User: What chemical problem does this site on the co-chaperonin GroES from Streptococcus anginosus pose for an antibody Fv?

Target: MLKPLGDRVVLKVEEKEQKVGGFVIAGAGQDATKTAKVVAAGDGIRTLNGELVAPSVKAGDTVLVESHAGIEVKDGEEKYLVVNEANILAIVE

Starting heavy and light chains: VH: DVQLVESGGGLVQPGGSRKLSCAASGFLFDLYRMHWVRQAPEKGLEWVAYILASGSKTYYADTVKGRFTISRDNPKNTLFLQMTSLRSEDTAMYYCARAEIGVSGIWDGMDVWGAGTTVTVSS VL: DIQLTQSPASLAVSLGQRVTISCRASESVSDDGNDYMQWYQQKPGQPPKLLIYAADNLESGVPARFSGSGSGTDFSLNIHPVEEDDIAMYFCQQDYSGPLTFGGGTKLEIK

In silico complex, binder last:
Amino acid sequence: MLKPLGDRVVLKVEEKEQKVGGFVIAGAGQDATKTAKVVAAGDGIRTLNGELVAPSVKAGDTVLVESHAGIEVKDGEEKYLVVNEANILAIVE
Amino acid sequence: DVQLVESGGGLVQPGGSRKLSCAASGFLFDLYRMHWVRQAPEKGLEWVAYILASGSKTYYADTVKGRFTISRDNPKNTLFLQMTSLRSEDTAMYYCARAEIGVSGIWDGMDVWGAGTTVTVSS
Amino acid sequence: DIQLTQSPASLAVSLGQRVTISCRASESVSDDGNDYMQWYQQKPGQPPKLLIYAADNLESGVPARFSGSGSGTDFSLNIHPVEEDDIAMYFCQQDYSGPLTFGGGTKLEIK
């Protein structure tokens, strides 16, 4: 399993709802955000004063992230998305 | 390594019941949509059912609706197929399969399959 | 339900030749630039193996002599050059609309 460094977070993108005919509108498939499960979070970033600031998310959280953010990585045959914390918009409750 | 192992097959009488299991290992099972796909002897592939990663929604082929129930136990990394009211037409090799999702949120097919377990429905 | 029709049902070719297998869907399986069509290989006595996803993406570990193409209702799997290891059944599969369906299969043999 990948161990993210710094403020990086490993995500597993969640499935989109299956499309059903009748709602094909220009831009409907161009969502600005997507949801993902946090798989692992880094230990954080040190401030200029040397303090370690941990990410606000933890493994198991469901988060909202910008659709184009991050980098696809593979761990074996599994596909994950690695983002910086700044690309995470919200925890979905 | 990523592995799926089916069990619970065997001989069953028409009208009978049987529960199949699929043990998953080597990946985070609760992040993946899972499928059952069957193949009758000397025939093609037939999709049976799938279940979302959370277990919150299930989908079935018309040929099995009302008779089969797909379920999962995420803490135990196990997928199930409860079969009831079995018919001779249900005789097949039953495979469990993992579906992989791309970073765009669109599924990239069934990338891992078990070796299957055979169910034979006969008097 | 979306029916998938594969052709041919079977064929035998010489080593090194090119094979093209067709899969035709009864209605489009494409939307927003995405093609919801997969190809699987099944060797005798083995489970299916994913070859191609989203019409033309090669699955990791699959030889480059396999390729996929098409969109909408017409899709193809191409194998060139054909090797002895390619003796198998080949299935197309759509996941655009439930229920998920497979084509009837194509049996490839070597002369």

Advisor: Lysines and glutamates lie intermixed on strands and loops, so a binder must pair with both charges while packing against long side chains. Every structure and outcome here is computed, not measured. Numbering runs sequentially along each chain.

User: Would heavy L28R+Y32I hurt binding?

Advisor: Yes, it is predicted to hurt badly. In the starting design, our baseline, heavy Leu28 rests on target Met1, while heavy Tyr32 lies against target Lys12 and Glu78 and hydrogen-bonds to the lysine. Losing that ring may matter, but the variant cannot be placed reliably, leaving the cause uncertain.

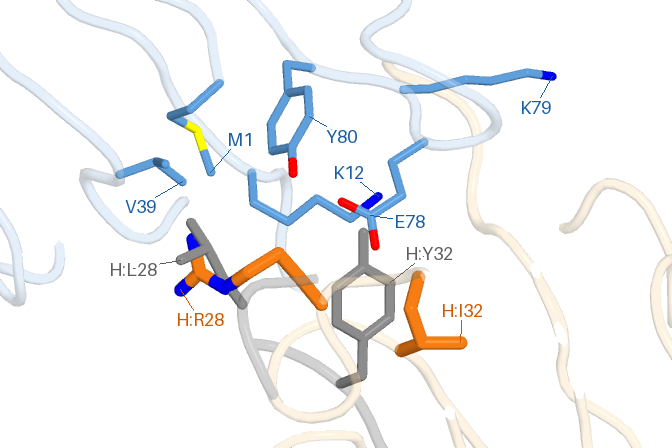
Heavy L28R+Y32I near target Met1, Lys12 and Glu78, with old side chains gray, new ones orange and target residues blue. These views use one predicted model apiece and draw its polar contacts as dashes; the text follows the consensus of the predictions, so the two can differ.

User: How does heavy D108E + light G98V compare with the baseline?

Advisor: It is predicted to outperform it, and becomes the baseline. Heavy Glu108 keeps the salt bridge to target Lys79 and adds packing, plausibly through its extra methylene. Light Val98 forms backbone hydrogen bonds with target Lys19 and Gly21, where glycine had no lasting contact, perhaps because valine stiffens CDR-L3. Either edit could be responsible.

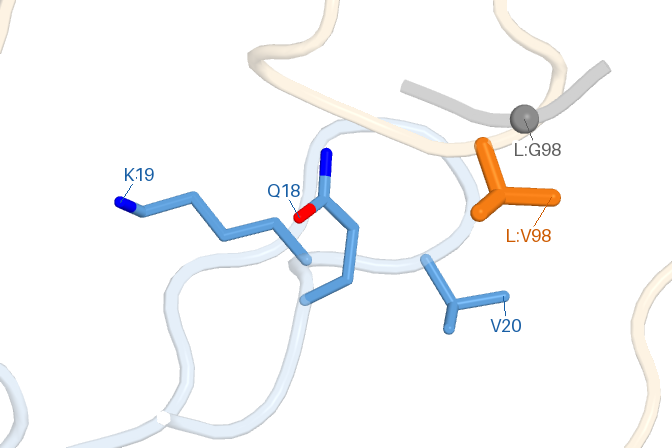
Light G98V beside target Gln18, Lys19 and Val20.

User: In which direction does heavy Y32F+L52R + light Y96L push binding?

Advisor: Upward, in the prediction, so all three edits carry forward. Heavy Phe32 gives up the hydrogen bond but keeps the ring's packing. Heavy Arg52 lies against target Glu15, as leucine did, and adds salt bridges to Glu15 and Glu17. Light Leu96 retains contact with target Lys19 and gains a backbone hydrogen bond to Gln18. Light Ser97 also bonds to the backbone of target Gly21 and Gly22. The credit cannot be divided.

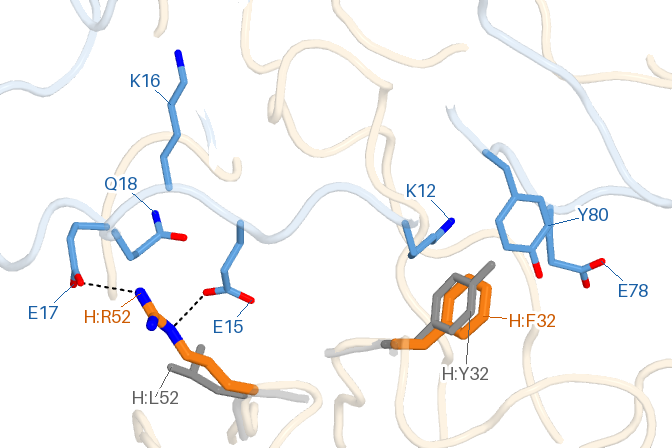
Heavy Y32F+L52R with target Lys12, Glu15, Glu17 and Glu78.

User: Does heavy L28W + light L96A weaken the grip?

Advisor: Yes, that is the prediction. Heavy Trp28 still meets target Met1, but light Ala96 loses hold of target Gln18 and Lys19, and heavy Arg33 and Tyr50 lose their hydrogen bonds to Gln18. Alanine may be too small to support this loop, though the tryptophan could contribute.

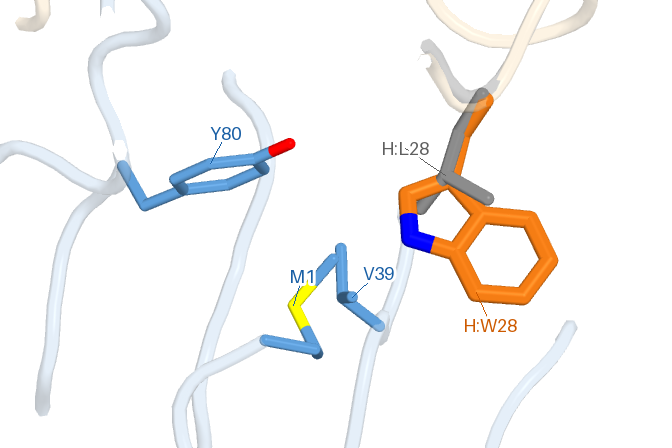
Heavy L28W near target Met1, Val39 and Tyr80.

User: Where does light L100F stand against the baseline?

Advisor: Its predicted affinity is higher, making it the new baseline. Leucine at this CDR-L3 position only grazes target Gln18, whereas phenylalanine packs against it, probably helped by its broad, flat face. Heavy Tyr50 also gains a hydrogen bond to target Glu15.

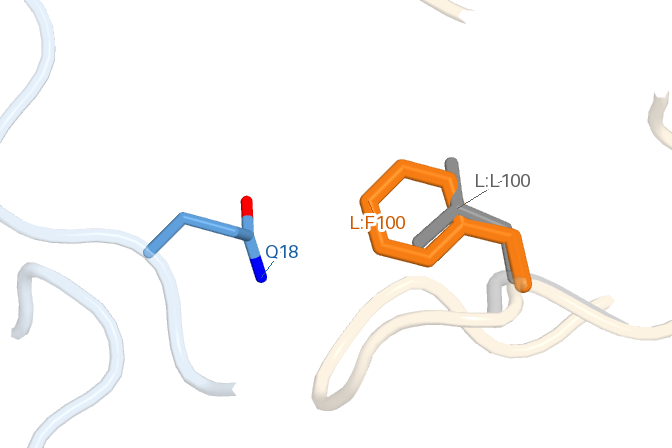
Light L100F beside target Gln18.

User: Which way does heavy I101Q+M110I+D111N move binding?

Advisor: Downward, as modelled. In CDR-H3, heavy Ile101 brushes target Lys12 through Glu15, while Gln101 bonds to the Val13 backbone and presses on Glu15. Heavy Asn111 bonds to the target Glu77 backbone, and position 110 stays out of contact. However, heavy Arg33 loses its bond to target Gln18, and heavy Tyr50 and Trp107 lose contacts with Glu15, which may outweigh the gains.

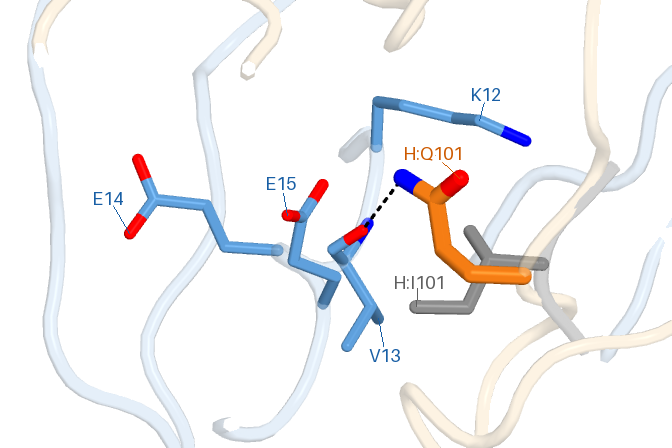
Heavy I101Q beside target Lys12, Val13, Glu14 and Glu15.

User: Would heavy D111N alone hurt?

Advisor: No, the predictions show no real effect, and the baseline stays. Both residues merely skim target Glu77, so the charge probably matters little there.

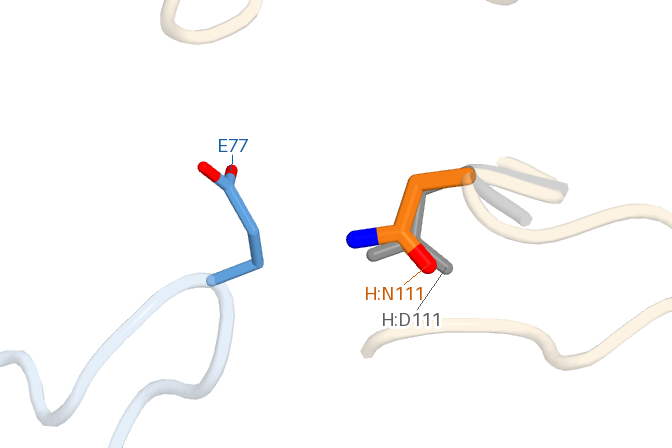
Heavy D111N near target Glu77.

User: How does heavy I101Q+D111N compare?

Advisor: It falls short in predicted affinity. Since D111N alone is neutral, suspicion falls on I101Q. The glutamine again reaches target Val13 and Glu15, while heavy Arg33 and Tyr50 lose their bonds to target Gln18.

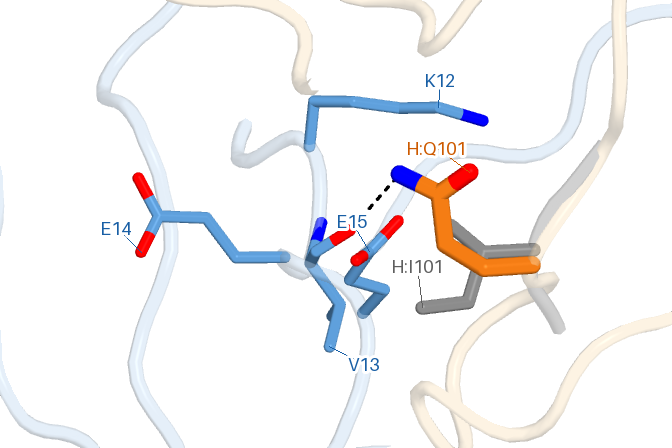
Heavy I101Q with target Lys12 through Glu15.

User: What direction does binding take with heavy A53S+I101Q + light M37L?

Advisor: The computed direction is down. Heavy Ser53 just reaches target Glu15, and light position 37 stays out of contact. Heavy Gln101 settles against Glu15, while heavy Arg33 and Tyr50 lose their polar bonds to it, suggesting that the glutamine disturbs its neighbours.

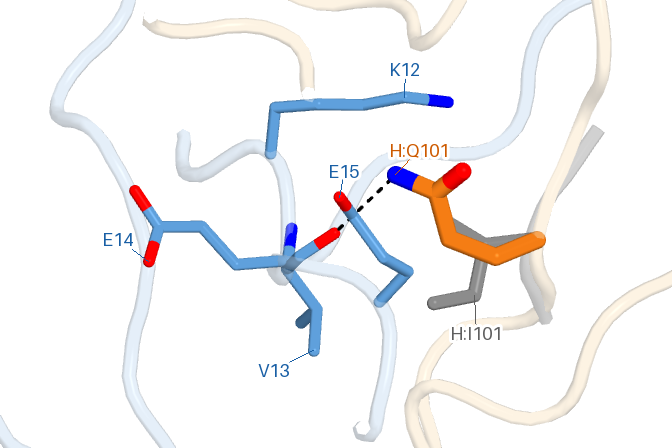
Heavy I101Q next to target Val13, Glu14 and Glu15.

User: Is heavy A53S+I101Q harmful on its own?

Advisor: Yes, the predicted loss is large. The same bonds to target Glu15 disappear, although heavy Asp30 gains a salt bridge to target Lys37. The contacts do not explain why omitting light M37L deepens the loss.

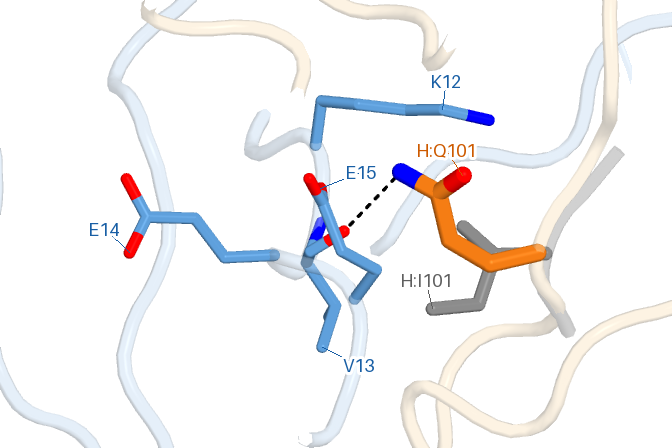
Heavy I101Q alongside target Lys12, Val13 and Glu15.

User: How does heavy A99Q+I101Q measure up?

Advisor: It is predicted to fall far below the baseline. Neither residue at heavy 99 engages the target, and Gln101 now only brushes it. Heavy Leu28, Leu31 and Phe32 lose their packing on target Met1, Lys37 and Lys12, respectively. Extra bulk in CDR-H3 may shift the whole fit.

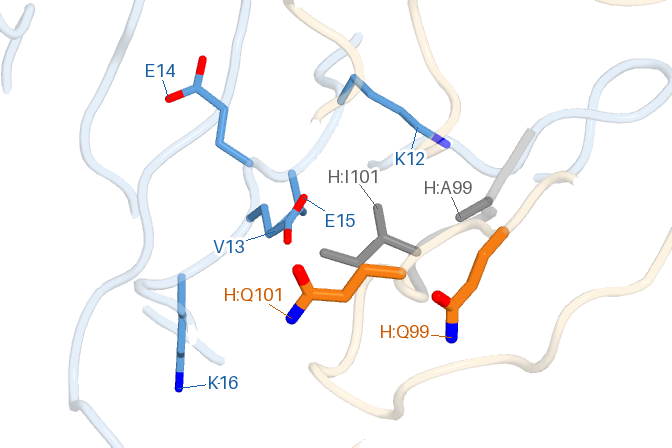
Heavy A99Q+I101Q near target Lys12 through Lys16.

User: Does heavy L28I+Y50D push binding up or down?

Advisor: Down, by the predictions. Heavy Ile28 preserves the contact with target Met1. Heavy Tyr50 both packs against and hydrogen-bonds to target Glu15 and Gln18, and Asp50 does neither. Aspartate is probably too short and poorly charged for a glutamate neighbour, though this edit is not isolated.

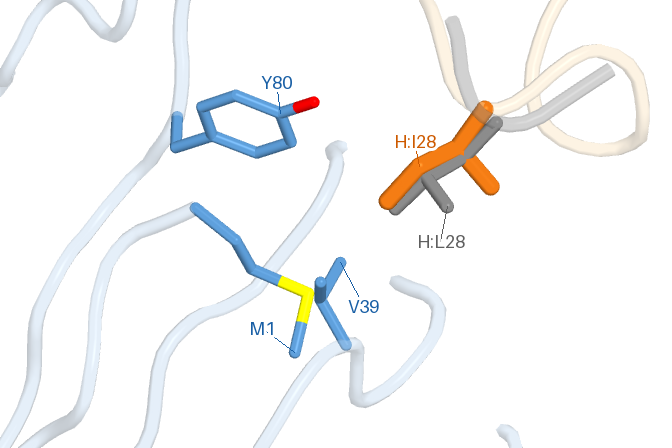
Heavy L28I near target Met1, Val39 and Tyr80.

User: Would heavy F32Q+I101E cost affinity?

Advisor: Yes, a great deal is the prediction. It removes the ring lying on target Lys12 and Glu78 and introduces an acid near target Glu14 and Glu15. Both could be unfavorable, but no trustworthy bound structure emerges to tell.

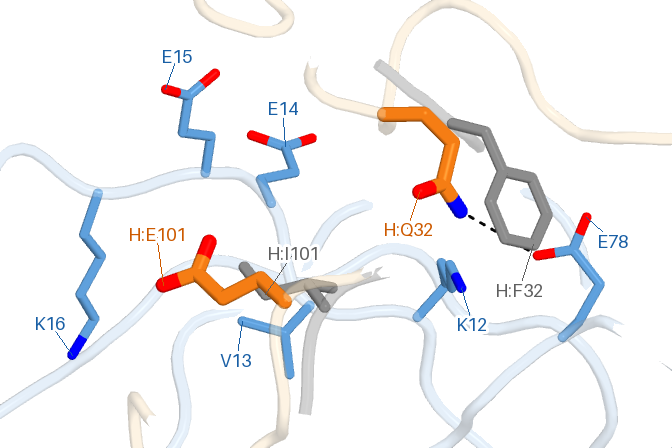
Heavy F32Q+I101E with target Lys12, Glu14, Glu15 and Glu78.

User: How does heavy R33L fare against the baseline?

Advisor: It matches it closely in predicted affinity and is not kept. Leucine trades the salt bridge to target Glu15 and hydrogen bond to Gln18 for packing on Glu15. Heavy Arg52 gains a salt bridge to target Glu14, perhaps compensating.

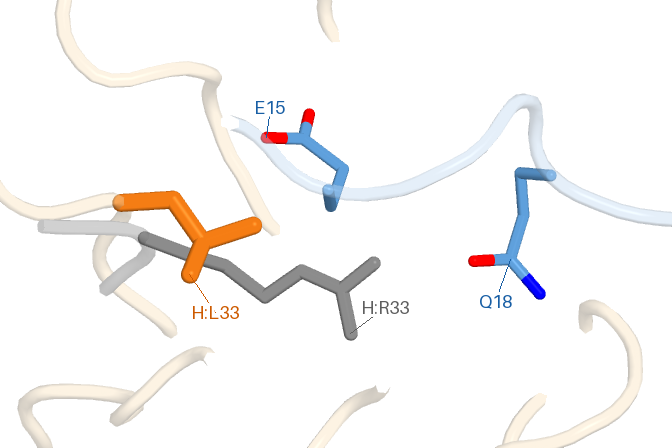
Heavy R33L beside target Glu15 and Gln18.

User: In which direction does heavy L28H take binding?

Advisor: Downward, as computed. Histidine keeps leucine's contact with target Met1 and adds hydrogen bonds to Glu78 and Tyr80. But heavy Arg98 loses its salt bridge and packing with Glu78, so histidine may displace a more valuable partner.

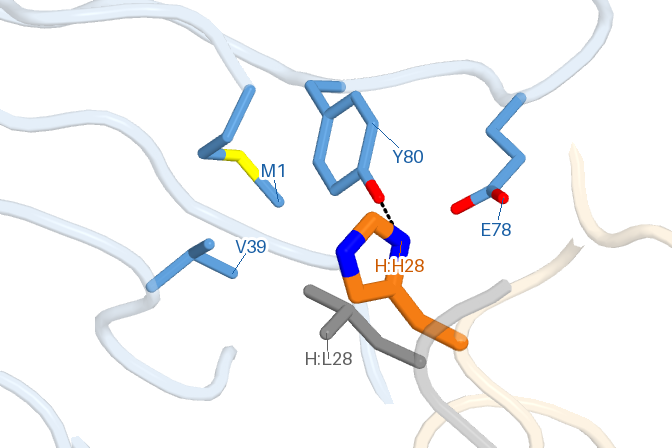
Heavy L28H with target Met1, Glu78 and Tyr80.

User: Does light D32I hurt?

Advisor: No, predicted binding is about the same, so the baseline stands. Light Asp32 touches and hydrogen-bonds to target Gln30, while isoleucine makes no lasting contact. That CDR-L1 link seems dispensable.

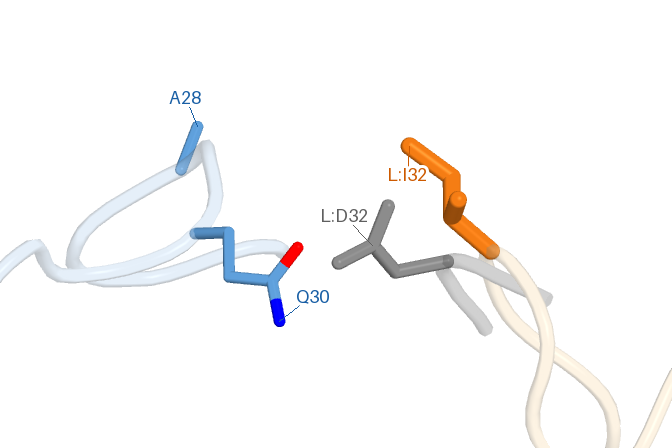
Light D32I near target Ala28 and Gln30.

User: Which design is best overall?

Advisor: The one carrying heavy Y32F+L52R+D108E and light Y96L+G98V+L100F. It is predicted to bind far better than the start, with moderate confidence in the modelled interface.

Final heavy and light chains: VH: DVQLVESGGGLVQPGGSRKLSCAASGFLFDLFRMHWVRQAPEKGLEWVAYIRASGSKTYYADTVKGRFTISRDNPKNTLFLQMTSLRSEDTAMYYCARAEIGVSGIWEGMDVWGAGTTVTVSS VL: DIQLTQSPASLAVSLGQRVTISCRASESVSDDGNDYMQWYQQKPGQPPKLLIYAADNLESGVPARFSGSGSGTDFSLNIHPVEEDDIAMYFCQQDLSVPFTFGGGTKLEIK

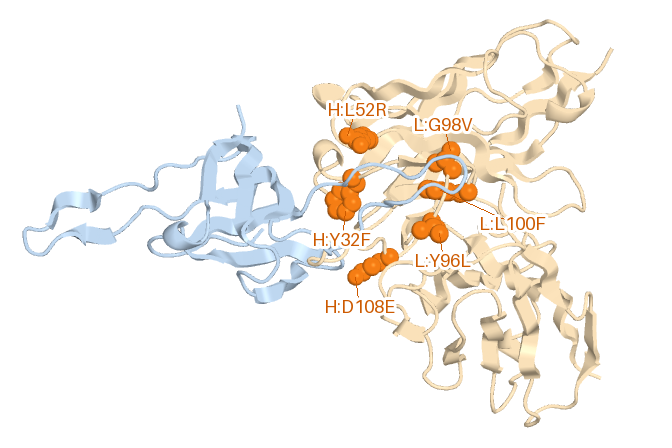
The final complex, with the target pale blue, the binder pale orange and side chains that differ from the start as orange spheres.

User: What does this target want from a binder?

Advisor: The predictions favor opposite charges backed by packing: heavy Arg52 at target Glu15 and Glu17, heavy Arg98 at Glu78, and heavy Glu100 and Glu108 at Lys12 and Lys79. They favor rings at heavy 32, against target Lys12 and Glu78, and at heavy 50 and light 100, around Gln18. Light Leu96, Ser97 and Val98 hold the target loop from Gln18 to Gly22, largely through backbone hydrogen bonds.

Heavy 33 and 111 and light 32 tolerate the edits tried. The predictions favor keeping heavy Leu28 and Ile101, and disfavor designs with a polar residue at heavy 101, a lost ring at heavy 32 or 50, or alanine at light 96, though those edits all come in combinations. Above all, they caution against new hydrogen bonds that come at the expense of existing contacts around target Glu15, Gln18 and Glu78.